Nanobody mutations against a bacterial DUF86 domain-containing protein

Target sequence: MLSPEDAVRLRHMLEATEKAMTFSKNRTRADLDTDEQLTLALTRLLEIIGEAAAAVSESVRNQDTGISWRAIIGTRNRLIHGYFDVDKDIIWKIISQDLPHLLAELRRRLA

Starting nanobody: EVQLVESGGGVVQPGGSLRLSCVASRIKSGLFNMAWYRQTPGNQRDWLATIPFLVGPRYADSVKGRFTVSRDNAKNTVYLQMNSLRPEDTALYYCRDRYYGYWGQGTLVTVSS

The site was mostly helical, taking in target residues Ala71 to Arg78 and Asp89 to Glu105, with loop residues Thr65 to Ser68, His81 and Asp87 alongside. The nanobody's CDR1 lay near target Arg78, its CDR2 ran past Ser68 onto Ala71 and Ile72, and its CDR3 rested on Lys93. Numbering is sequential along each chain and follows no antibody scheme. All structures and binding outcomes here were computed, and none was measured.

Candidate 1. With Pro52Ser in CDR2 and Tyr99Asn in CDR3 installed, the nanobody was predicted to be a far inferior binder, with no reliable pose. Pro52 had only grazed target Ser68, whereas Tyr99 had packed against target Lys93 and Asp98 and hydrogen-bonded to both. Asparagine probably could not cover that surface, although either mutation could have been responsible.

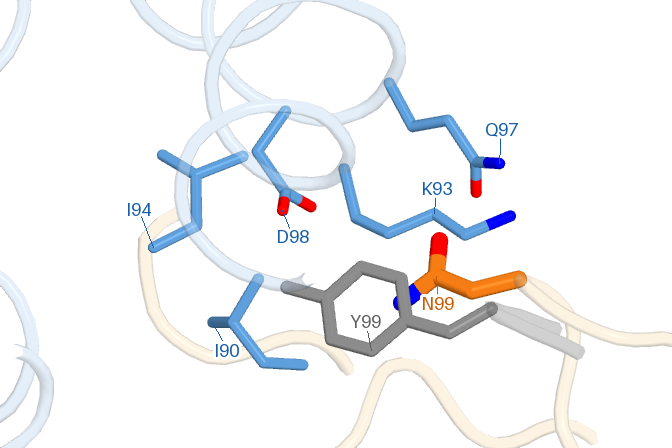
Tyr99Asn laid onto the earlier pose near target Lys93, Gln97 and Asp98, with the old side chain gray, the new one orange and target residues blue. These views use one predicted model apiece and draw its polar contacts as dashes; the text goes by what most predictions agree on, which may be fewer bonds.

Candidate 2. For Leu54Ile in CDR2, predicted affinity was lower than for the working design. The backbone bond to target Ser68 and packing on Ile72 and Asp98 survived, but the side chain traded Ala71 for Leu102. Binder Val55 lost target Glu105, while binder Arg98 gained a backbone bond to Gln97. Branching next to the backbone may have fitted this hydrophobic patch less well.

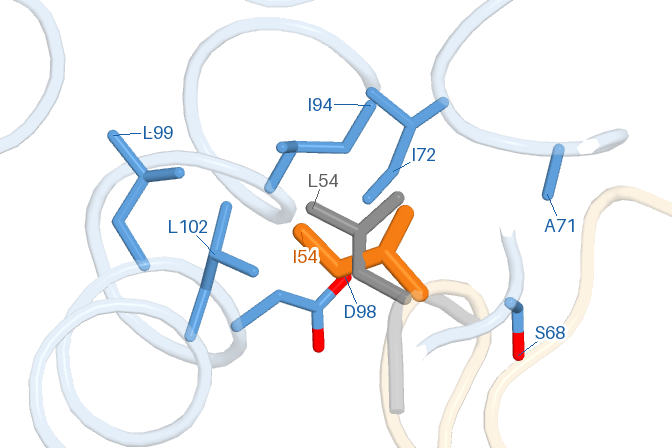
Leu54Ile among target Ala71, Ile72, Asp98 and Leu102.

Candidate 3. As a result of Pro52Thr, modelled affinity fell sharply, and no dependable pose emerged. Proline's faint contact with target Ser68 did not explain so large a loss. A small polar replacement may have unsettled CDR2 while offering no packing in return.

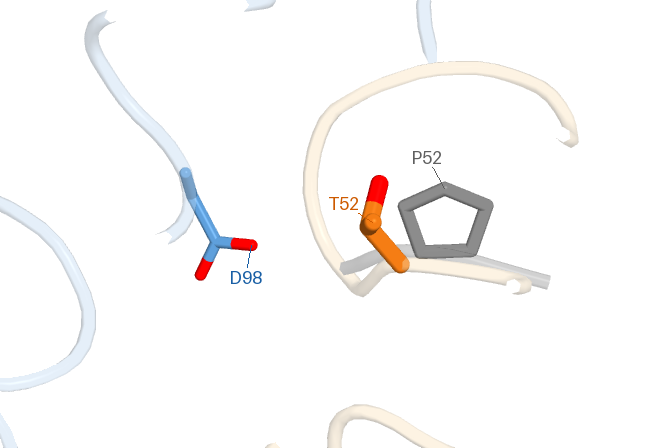
Pro52Thr near target Asp98.

Candidate 4. With Leu54Met and the CDR3 mutation Gly101Asp, the nanobody was predicted to be a roughly equivalent binder, and the working design stayed. Flexible methionine gave up target Ala71 but reached Ile94 and Leu99, and binder Phe53 gained a backbone bond to target Asp98. Binder position 101 made no lasting contact in either form.

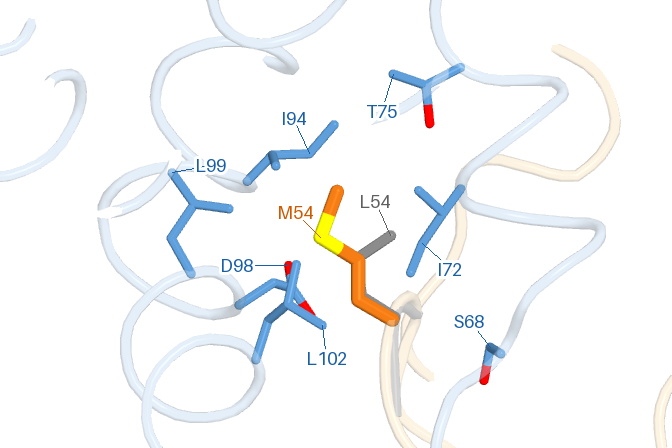
Leu54Met among target Ile72, Ile94, Asp98 and Leu99.

Candidate 5. The variant carrying Val55Ile and Tyr99Ile had much lower predicted affinity and no credible pose. Val55, in CDR2, had bonded to target Ser68 through its backbone and packed on His101, Leu102 and Glu105. An extra carbon might have crowded that spot, but Tyr99 had also lost its ring and hydroxyl, so the cause remained open.

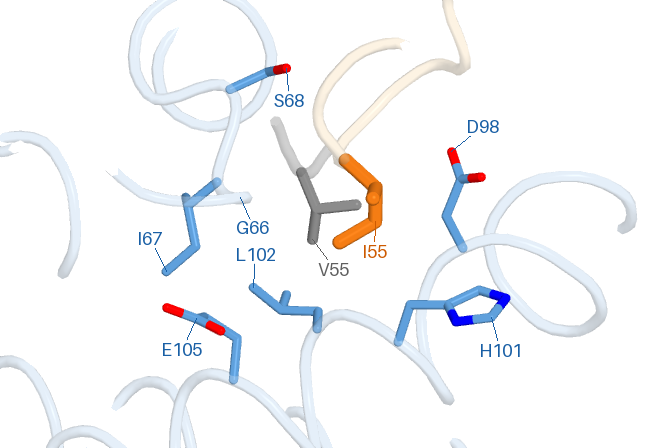
Val55Ile beside target His101, Leu102 and Glu105.

Candidate 6. Following Pro52Ser and Gly56Gln, computed affinity dropped steeply, and the complex could not be placed with confidence. Gly56 had formed a backbone-to-backbone hydrogen bond with target Gly66. Glutamine might have strained this close approach, though the small polar residue at 52 was an equally plausible cause.

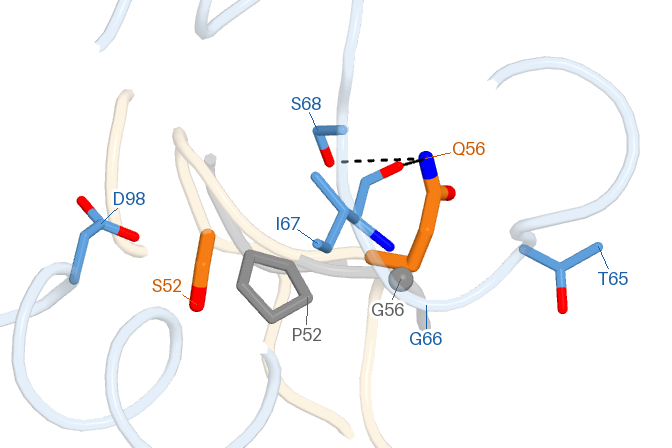
Gly56Gln and Pro52Ser with target Gly66, Ser68 and Asp98.

Candidate 7. With Tyr99Gln alone, the nanobody was predicted to be a much poorer binder and lacked a reliable pose. Glutamine could still form hydrogen bonds, but had no broad ring to lay against target Lys93 and Asp98. Polarity alone appeared insufficient here.

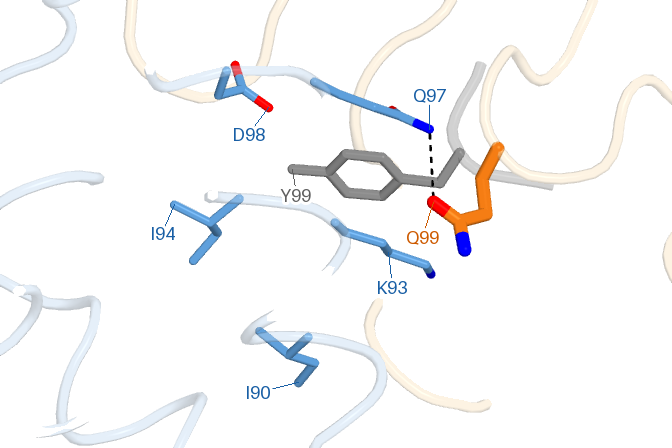
Tyr99Gln near target Lys93, Gln97 and Asp98.

Candidate 8. For Asn33Asp in CDR1 with Pro52Gly, expected affinity was far below that of the working design, with no settled pose. Asn33 had hydrogen-bonded to target Asp98, which an aspartate would probably repel. Glycine may also have loosened CDR2, and the two effects could not be separated.

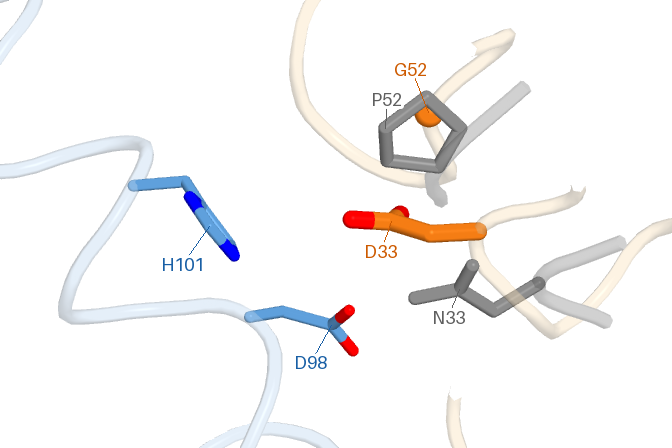
Asn33Asp and Pro52Gly near target Asp98 and His101.

Candidate 9. As a result of Leu31Val in CDR1 and Tyr100Phe in CDR3, predicted affinity increased, and this became the working design. Val31 kept target Arg78 and Ile90 and added Ile94. Tyr100 had packed only on Lys93, whereas Phe100 also reached Asp89 and Ile90, perhaps because the ring settled closer without its hydroxyl. Binder Phe53 gained a backbone bond to target Asp98, and binder Lys28 lost its salt bridge to Asp87. Neither mutation could be credited alone.

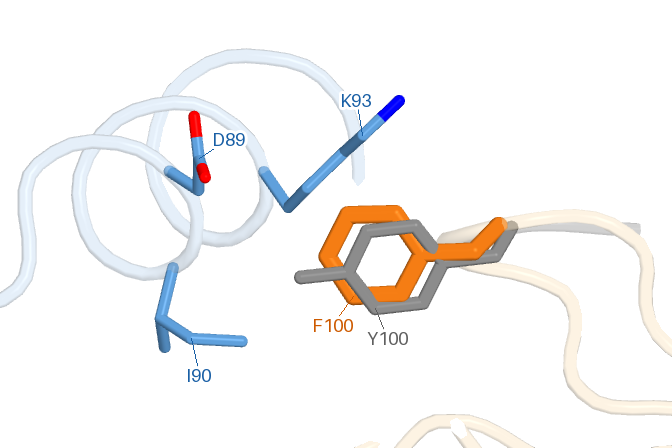
Tyr100Phe against target Asp89, Ile90 and Lys93.

Candidate 10. With Val55Ser and Phe100Gly installed, the nanobody was predicted to be a far weaker binder. Ser55 retained the backbone bond to target Ser68 but no longer packed on His101, Leu102 or Glu105. Gly100 made no steady contact, and binder Tyr99 lost its backbone bond to Lys93. New contacts from binder Lys28, Asn33 and Phe53 apparently could not offset the missing nonpolar surface.

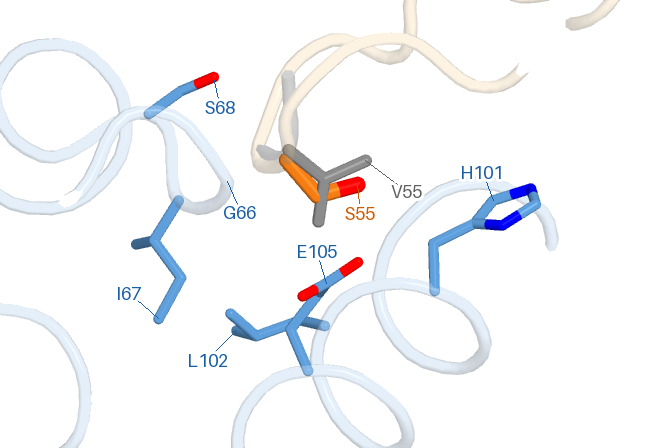
Val55Ser beside target Ser68, His101, Leu102 and Glu105.

Candidate 11. The variant with Phe53Tyr and Val55Pro had much lower modelled affinity and no trustworthy pose. Phe53 had packed on target Ala71 and Ile94, a nonpolar setting that might not accommodate a hydroxyl. Proline, which lacks an amide hydrogen and restricts the backbone, could also have disrupted CDR2's bonding to Ser68.

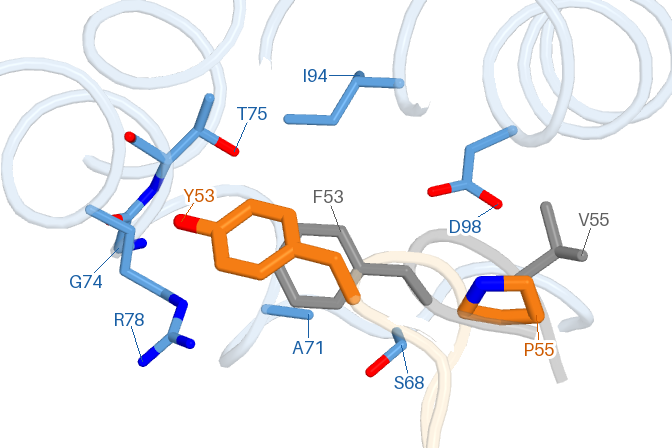
Phe53Tyr and Val55Pro with target Ser68, Ala71 and Ile94.

Candidate 12. After Asn33Asp and Tyr99Phe, predicted affinity decreased greatly, leaving no convincing pose. Both original side chains had hydrogen-bonded to target Asp98. One mutation brought a like charge toward that carboxylate and the other removed a donor, so either or both may have mattered.

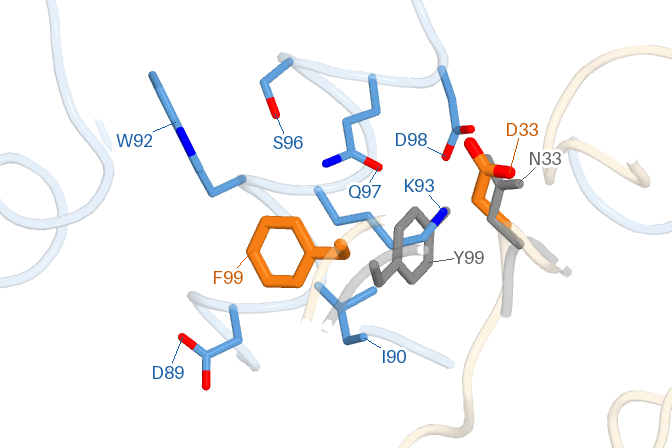
Tyr99Phe and Asn33Asp near target Lys93, Gln97 and Asp98.

Candidate 13. With Leu54Ala and Val55Asp, the nanobody was expected to be a far inferior binder, and its placement was uncertain. Alanine was probably too short to replace leucine against target Ala71 and Ile72. Aspartate would have put a negative charge where valine had packed on Leu102 and acidic Glu105.

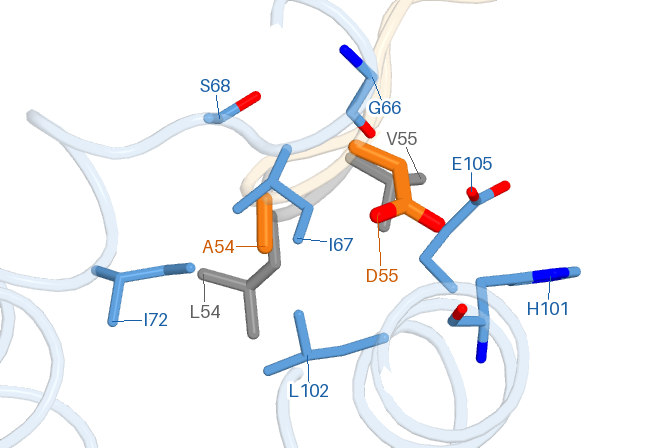
Leu54Ala and Val55Asp laid onto the earlier pose near target Ile72, Leu102 and Glu105.

Candidate 14. For Leu54Phe with the CDR3 mutation Arg98Glu, predicted affinity was higher, and both were carried forward. Phe54 kept target Ser68, Ile72 and Asp98, left Ala71, and spread onto Thr75, Ile94, Leu99 and Leu102, adding a backbone bond to Asp98. Binder residue 98 only brushed Gln97 before and after, and Asn33 lost its bond to target Asp98. Fuller hydrophobic packing was the likelier explanation, but an effect of the charge reversal could not be excluded.

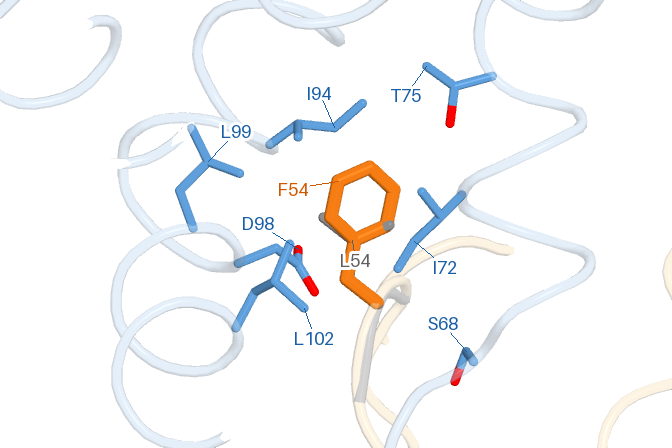
Leu54Phe among target Ile72, Thr75, Ile94, Leu99 and Leu102.

Candidate 15. As a result of Phe32Leu in CDR1 and Phe100Tyr, computed affinity declined. Leu32 held target Arg78 but lost Ile90, and Tyr100 retreated to Lys93 alone. Binder Ser29 picked up Ile90, while Phe54 lost its backbone bond to target Asp98. The result was consistent with both phenylalanines helping to cover Ile90.

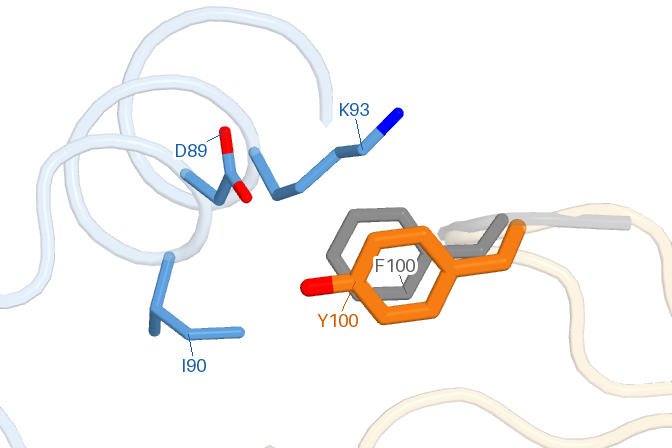
Phe100Tyr beside target Asp89, Ile90 and Lys93.

Candidate 16. With Tyr99Phe and Phe100Tyr installed, the nanobody was predicted to be a much poorer binder. Phe99 still packed on target Lys93 and Gln97, but lost Ile90, Asp98 and its backbone bond to Lys93. Tyr100 again touched only Lys93, and binder Phe53 lost Ile94. Despite added packing from binder Ser29, Phe32 and Phe54, the hydroxyl seemed better placed at 99 than at 100.

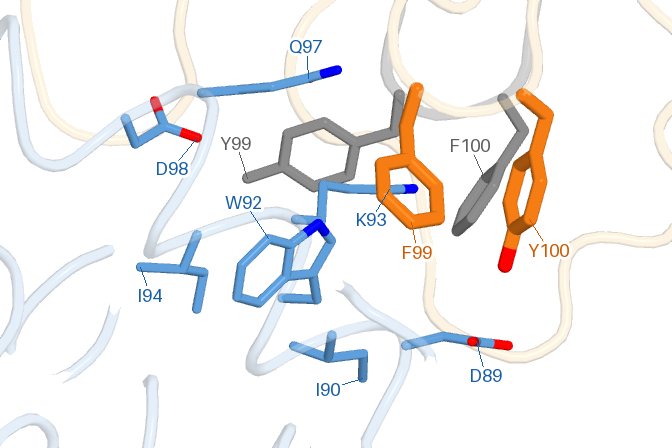
Tyr99Phe and Phe100Tyr with target Asp89, Ile90, Lys93 and Asp98.

Candidate 17. The variant bearing Gly56Leu and Phe100Asn had far lower predicted affinity. Leu56 preserved the backbone bond to target Gly66 and added packing there, while Asn100 left Asp89 and Ile90 and scarcely reached Lys93. The contacts pointed to the missing ring, without clearing leucine.

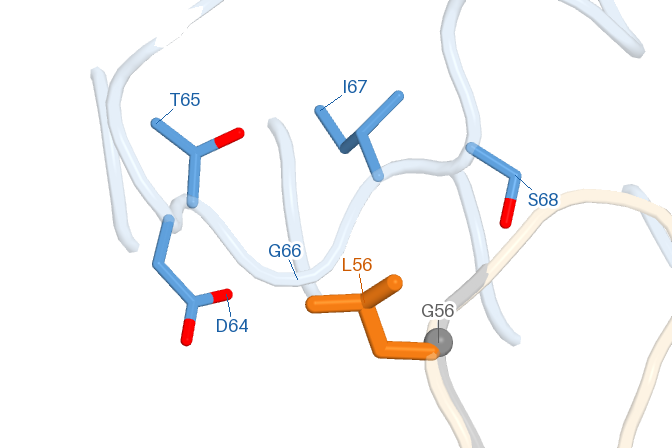
Gly56Leu beside target Thr65, Gly66 and Ile67.

Candidate 18. As a result of Pro52Phe, modelled affinity rose, and the mutation was kept. Proline had only skimmed target Ser68 and Asp98, whereas phenylalanine packed on His101, and binder Asn33 regained its bond to Asp98. Unlike serine, threonine or glycine, a large ring apparently offered enough new packing to repay the loss of proline.

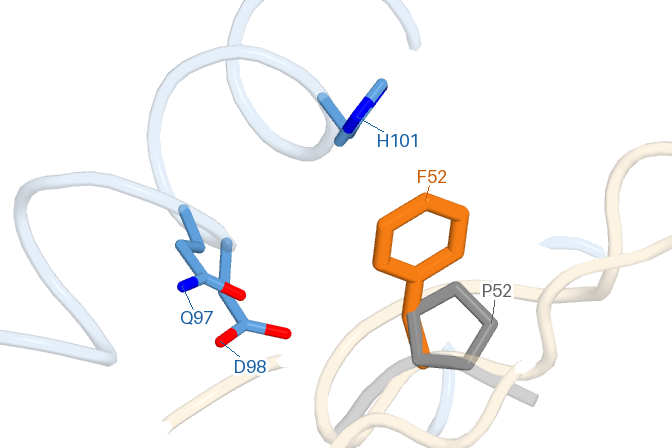
Pro52Phe near target Gln97, Asp98 and His101.

Candidate 18 was the best design overall, carrying Leu31Val, Pro52Phe, Leu54Phe, Arg98Glu and Tyr100Phe. It had a confidently modelled interface and was predicted to bind far better than the starting nanobody.

Final sequence: EVQLVESGGGVVQPGGSLRLSCVASRIKSGVFNMAWYRQTPGNQRDWLATIFFFVGPRYADSVKGRFTVSRDNAKNTVYLQMNSLRPEDTALYYCRDEYFGYWGQGTLVTVSS

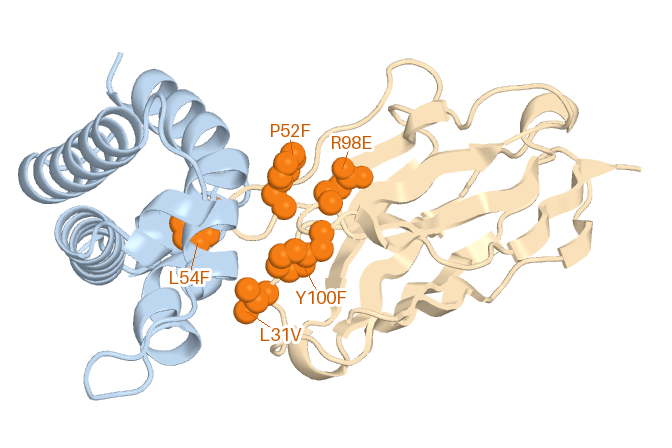
The final complex, with the target pale blue, the binder pale orange and the side chains that differ from the start as orange spheres.

The predictions favored a nonpolar CDR2 held by backbone bonds to target Gly66, Ser68 and Asp98. Its preferred side chains were Phe52 against His101, Phe53 on Ala71 and Ile94, Phe54 among Ile72, Ile94, Leu99 and Leu102, and compact Val55 on His101 and Leu102. In CDR3 they favored Tyr99, with its ring on target Lys93 and its hydroxyl available to Asp98, next to Phe100 over Asp89, Ile90 and Lys93. CDR1 supplied nonpolar Val31 on target Arg78 and Ile90, and neutral Asn33 bonding to Gln97 and Asp98.

The predictions disfavored small or polar replacements at binder positions 52, 55 and 100, isoleucine or alanine at 54, any tested substitute for Tyr99, and added negative charge facing target Asp98 or Glu105. Only the preferences at 52, 54 and 99 had support from single mutations, so the others remained less certain.